# Editing a minibinder against a Persephonella DUF86 protein

The target is a DUF86 domain-containing protein from an unclassified Persephonella, and the sequence used here may be just one domain of it.

Target sequence: MNTQTIQKRFNQYVDEEERDLQILKEDIKALKQFYPFEPDTIEKFLTDKEYLRILDQITYRFMKFQDTLARLIRYYLLLKGENVENMAVIDMINLAEKLGISINENLWFEMRALRNSLSHEYSNDYGQIAEALNRLIGFVEIFEKIIKEVKK

The starting minibinder has 91 residues: MTSAQILYNFRNAAYSYAEDKQAIVDSGDEDDEELLDNPKVSFQDVIYLKKKAAKDKEDPNLGKKVDDLFDILIFLVQSGQFQEAMKFFSQ

The site is mostly helical. It includes the target's nonpolar Val89, Ile90, Trp108, Phe109 and Ala113, alongside polar and charged residues such as Asp67, Arg71, Glu105, Arg112 and Asn116. The binder meets it mainly with its first two helices. All structures and binding effects described here are predicted by a model, not measured in a laboratory.

## Round 1: Q44E

The binder's Gln44, in helix 2, rests against the target's Ala88 and hydrogen-bonds to the backbone of Val89. With glutamate there, predicted binding is essentially unchanged, and the start remains the running best. Glu44 keeps both contacts, probably because it has the same reach and can also accept a hydrogen bond.

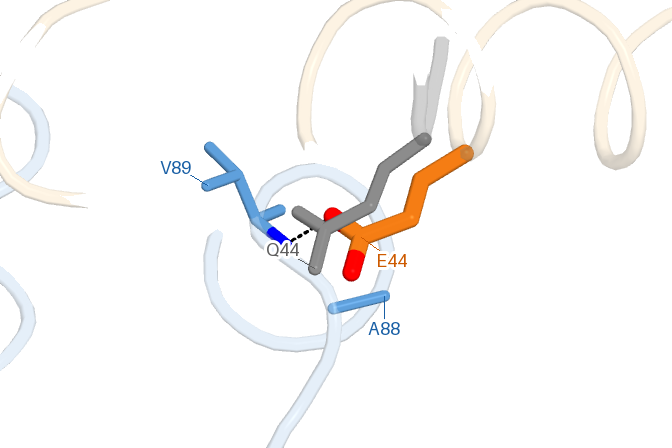
Q44E beside the target's Ala88 and Val89, with the old side chain gray, the new one orange and target residues blue. Here and below, any dashes link polar atoms that lie close in one sampled model; some don't hold up in repeat predictions, and the text doesn't count them.

## Round 2: N12L/L49A

Asn12, in binder helix 1, touches the target's Ala113 and hydrogen-bonds to Asn116, while Leu49, in helix 2, leans on Phe109. The pair of edits is predicted to diminish binding sharply, leaving no reliable pose. Leucine cannot make side-chain hydrogen bonds and alanine covers less of an aromatic ring, so either could be responsible.

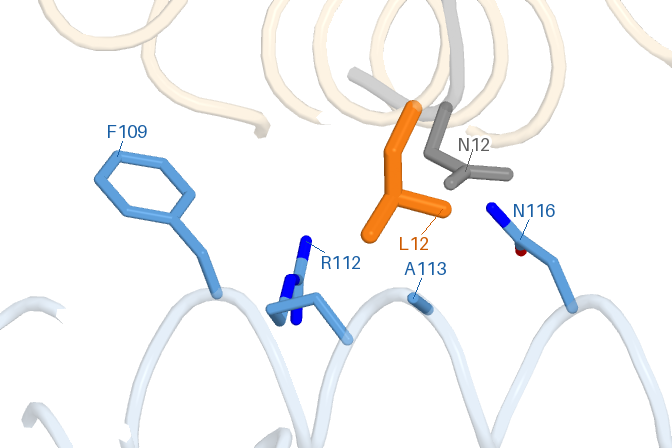
N12L overlaid on the earlier pose, near the target's Phe109, Arg112, Ala113 and Asn116.

## Round 3: M1R/L49N

The binder's N-terminal Met1 lies against the target's Glu105 and Phe109, sharing that ring with Leu49. This variant is far less likely to bind, by the model, which cannot place it with confidence. Both edits put polar groups beside Phe109, plausibly spoiling its greasy cover.

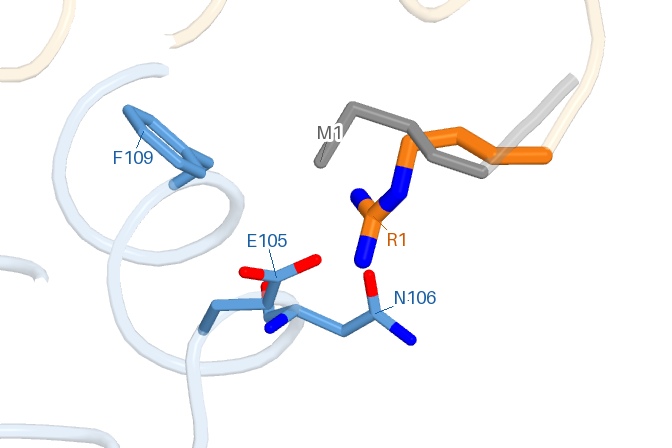
M1R laid onto the earlier pose, with the target's Glu105, Asn106 and Phe109.

## Round 4: D20F

Asp20, in binder helix 1, only grazes the target's Arg115. Phenylalanine is predicted to diminish binding greatly, and no dependable pose emerges. So faint a contact does not explain the loss, though a bulky ring may fit poorly at this polar edge.

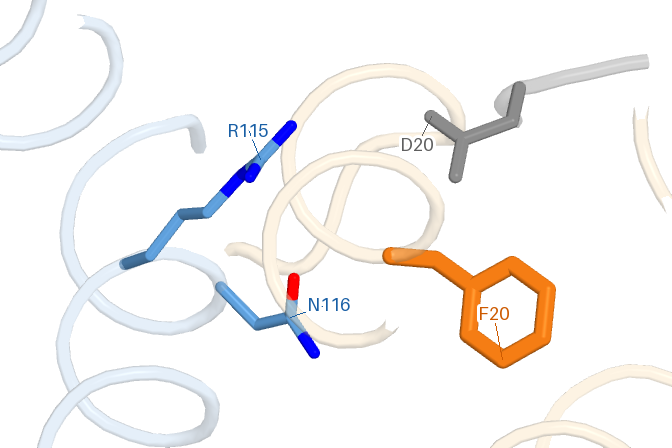
D20F superimposed on the earlier pose, near the target's Arg115 and Asn116.

## Round 5: Q44M

Methionine replaces the binder's Gln44, which contacts the target's Ala88 and Val89. By the model, the result is less likely to bind. Met44 still touches Ala88 but loses the hydrogen bond to the Val89 backbone, suggesting that length alone is not enough here.

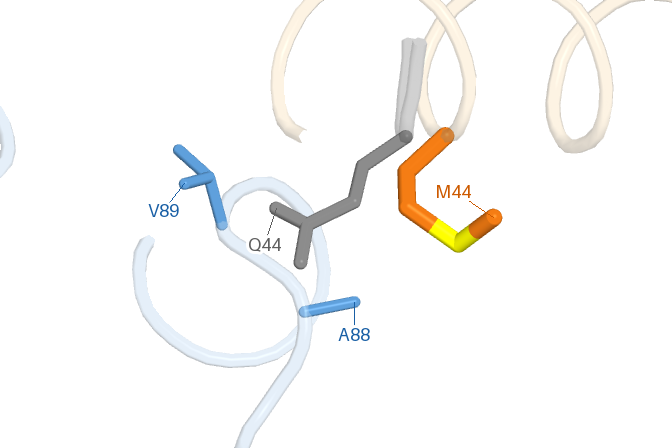
Q44M next to the target's Ala88 and Val89.

## Round 6: V41L

Val41, in binder helix 2, nestles against the target's Val89. Enlarging it to leucine is predicted to diminish binding. Leu41 still meets Val89, and the binder's Ser16 even gains a hydrogen bond to the target's Arg112, so the contacts offer no clear cause. Valine's compact shape may simply fit better.

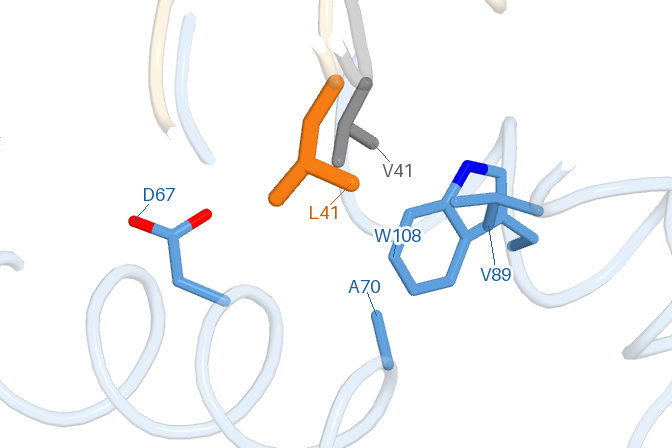
V41L among the target's Asp67, Ala70, Val89 and Trp108.

## Round 7: Q44V

Valine now takes the place of the binder's Gln44, beside the target's Ala88 and the Val89 backbone. The model rates this design much less likely to bind and finds no convincing pose. Short and nonpolar, valine probably gives up both the reach and the hydrogen bond.

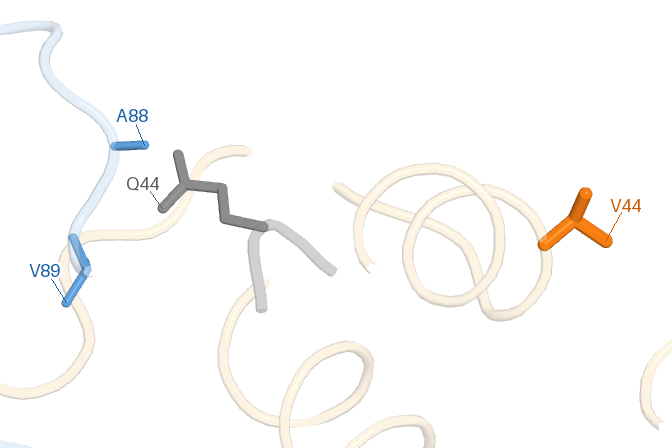
Q44V overlaid on the earlier pose, by the target's Ala88 and Val89.

## Round 8: N12Q/Q44E

The binder's Asn12, which contacts the target's Ala113 and Asn116, grows by one carbon, while Gln44, at Ala88 and Val89, becomes glutamate. Together they are predicted to boost binding, and this becomes the running best.

Both positions keep their contacts, and the binder's Ser16 now touches and hydrogen-bonds to the target's Arg112. Since Q44E alone was neutral, the gain likely comes from N12Q or the pairing. The longer amide may let helix 1 settle better while still bonding to Asn116.

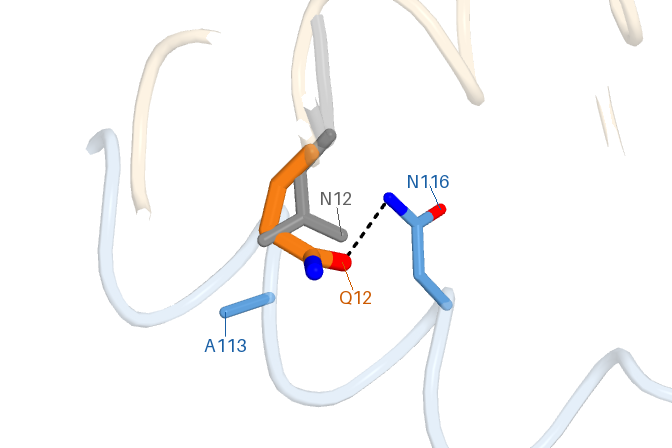
N12Q with the target's Ala113 and Asn116.

## Round 9: M1Q

The binder's Met1, lying on the target's Glu105 and Phe109, changes to glutamine. Predicted binding falls steeply, and the pose becomes uncertain. Glutamine is similar in size but polar, which suggests that Phe109 prefers a hydrophobic neighbor and fits the result of round 3.

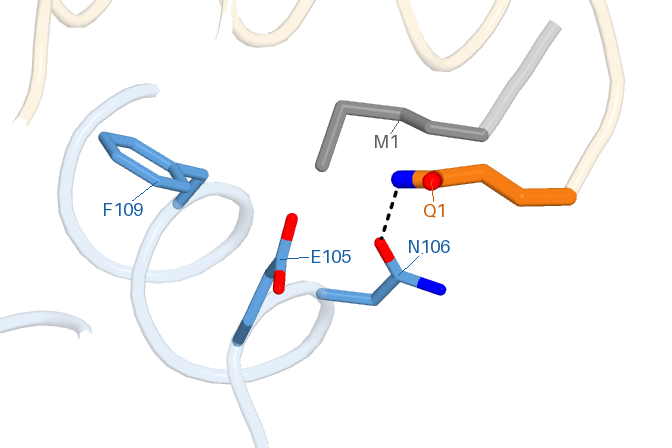
M1Q near the target's Glu105, Asn106 and Phe109.

## Round 10: S42A

Ser42, in binder helix 2, just brushes the target's Arg112. With alanine, the design is more likely to bind, by the model, and takes over as the running best. Ala42 makes the same faint contact. The benefit may instead come from alanine's preference for helices, or from removing a hydroxyl that lacks a good partner.

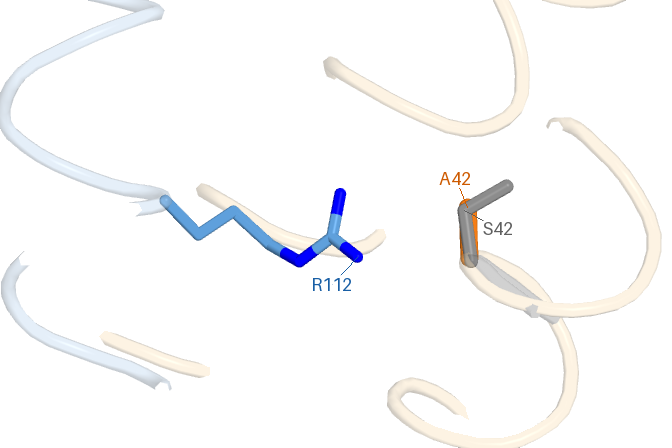
S42A beside the target's Arg112.

## Round 11: Y8F/Y17A

In binder helix 1, Tyr8 sits against the target's Ala113, while Tyr17 has no consistent target contact. Changing both is predicted to diminish binding, so neither is kept.

Phe8 still touches Ala113. The binder's Gln12 and Val41 gain contacts with Arg112 and Trp108, respectively, but its Glu34 loses a salt bridge to Lys64 and its packing against Arg71. Removing the Tyr17 ring might unsettle the binder's own fold, though this round cannot separate the edits.

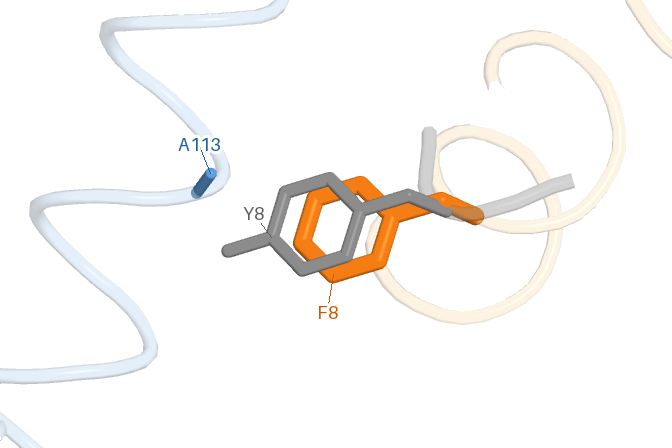
Y8F against the target's Ala113.

## Round 12: E34S/L49M

Glu34, in binder helix 2, forms a salt bridge with the target's Lys64, packs and hydrogen-bonds at Arg71, and sits near the like-charged Glu16. Leu49 covers Phe109. The double edit leaves the design far less likely to bind, by the model.

Ser34 scarcely reaches Arg71. Met49 stays on Phe109, but the binder's Met1 slips off it, and new contacts from its Asn38 and Val41 do not compensate. Either the lost charge pair or the rearranged cover on Phe109 could be the cause.

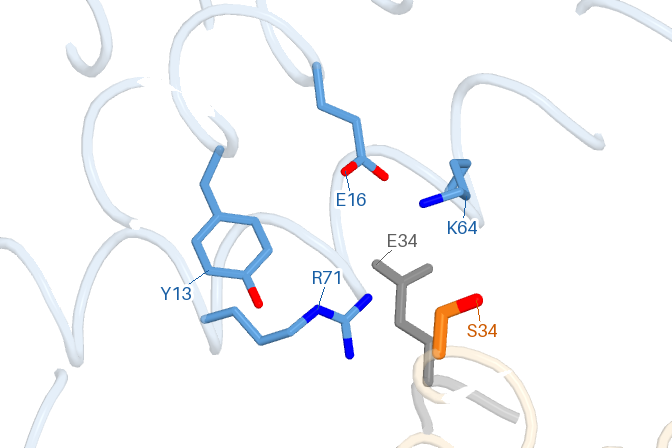
E34S with the target's Tyr13, Glu16, Lys64 and Arg71.

## Round 13: A13K/A42L

The binder's Ala13 and Ala42, on neighboring helices, each lightly touch the target's Arg112. Enlarging both is predicted to diminish binding severely, with no trustworthy pose. There may be little room here, and lysine also brings a positive charge toward the arginine.

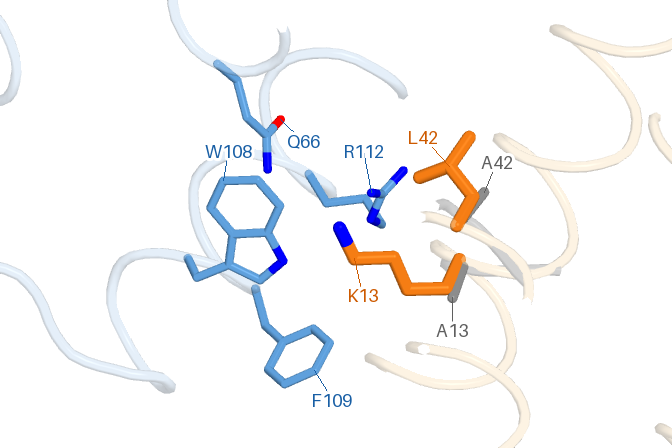
A13K and A42L laid onto the earlier pose, near the target's Gln66, Trp108, Phe109 and Arg112.

## Round 14: E44L

Leucine replaces the binder's Glu44, which touches the target's Ala88 and hydrogen-bonds to the Val89 backbone. The model finds this much less likely to bind.

Leu44 touches Val89 but loses the hydrogen bond and the Ala88 contact. The binder's Val41 also leaves Val89, and its Gln12 leaves Ala113. As with methionine and valine, the likely problem is a side chain that cannot anchor to the target's backbone.

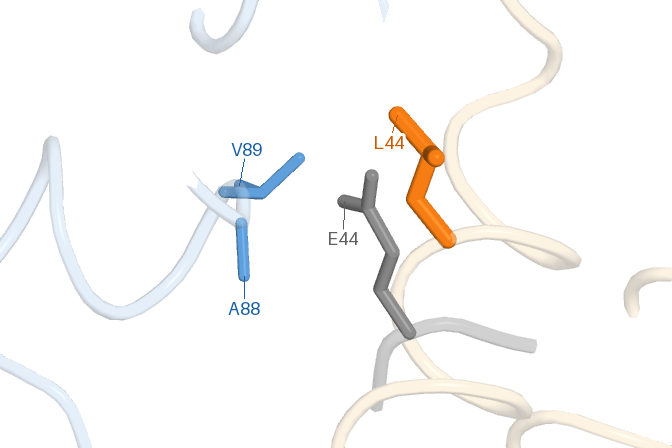
E44L beside the target's Ala88 and Val89.

## Round 15: Y8F/P39A

The binder's Tyr8, against the target's Ala113, again becomes phenylalanine, this time alongside an edit to Pro39, a helix 2 residue with no lasting target contact. The combination is predicted to boost binding and is the new running best.

Phe8 stays on Ala113, and Ala39 remains off the interface. The binder's Asp37 and Asn38 now touch the target's Arg71 and Asp67, respectively, although Glu34 loses its Lys64 salt bridge and Asp20 nears the like-charged Asp67. Replacing proline may let helix 2 sit more favorably. Neither edit was tested alone, but the contrast with round 11 suggests that Y8F's partner matters.

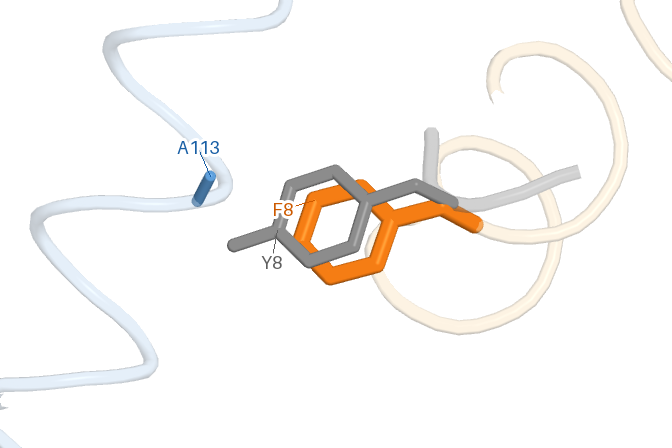
Y8F next to the target's Ala113.

## Round 16: N9R

Asn9, in binder helix 1, lies against the target's Phe109. With arginine, the design is about as likely to bind, by the model, and the running best stands. Arg9 keeps that contact and adds a hydrogen bond to Asn106. However, the binder's Met1 leaves Glu105 and Phe109, and its Ser16 loses the hydrogen bond to Arg112, so gains and losses may cancel.

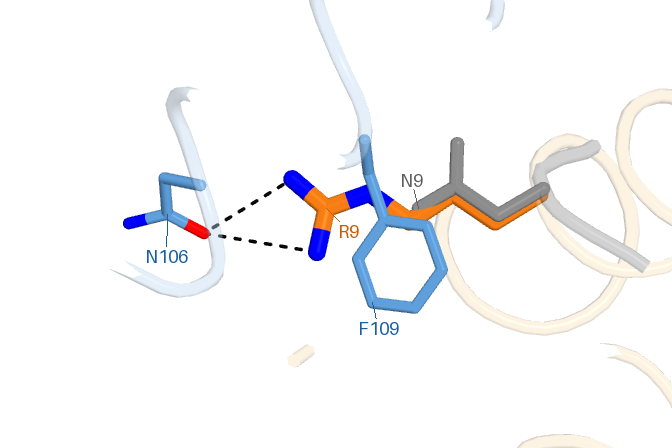
N9R with the target's Asn106 and Phe109.

## The final design

The best design overall comes from round 15 and carries Y8F/N12Q/P39A/S42A/Q44E. By the model, it is far more likely to bind than the start, and its interface is confidently predicted.

Final sequence: MTSAQILFNFRQAAYSYAEDKQAIVDSGDEDDEELLDNAKVAFEDVIYLKKKAAKDKEDPNLGKKVDDLFDILIFLVQSGQFQEAMKFFSQ

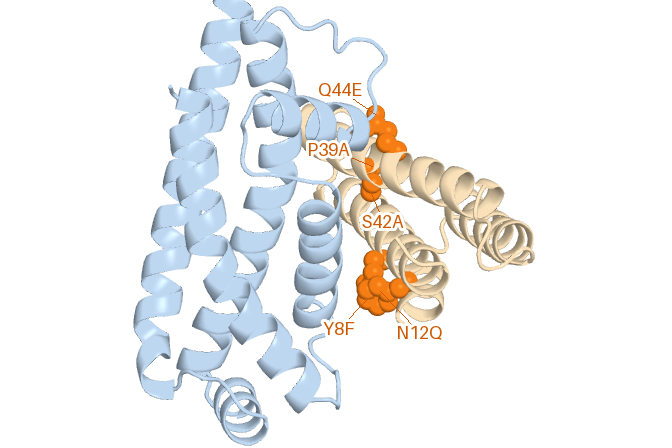
The final complex, with the target pale blue, the binder pale orange and side chains that differ from the start as orange spheres.

## What this target wants

The predictions favor hydrophobic cover on the target's Phe109, supplied by the binder's Met1, Tyr48 and Leu49, with an aromatic ring at binder position 8 against Ala113. Position 41 does better with valine than leucine beside Val89.

Around that patch, they favor polar anchors: glutamine at position 12 for the target's Asn116, and glutamate or glutamine at 44 for the Val89 backbone. In the final model, the binder's Asp37 and Asp45 also pair with the target's Arg71 and Arg112, though neither was edited. Alanine is favored at 42 and, with less certainty, at 39.

The clearest things to avoid are nonpolar residues at 44, glutamine at 1 and phenylalanine at 20. Replacing Leu49 or Glu34, or crowding the target's Arg112 from positions 13 and 42, also looks risky, though that evidence comes only from paired edits.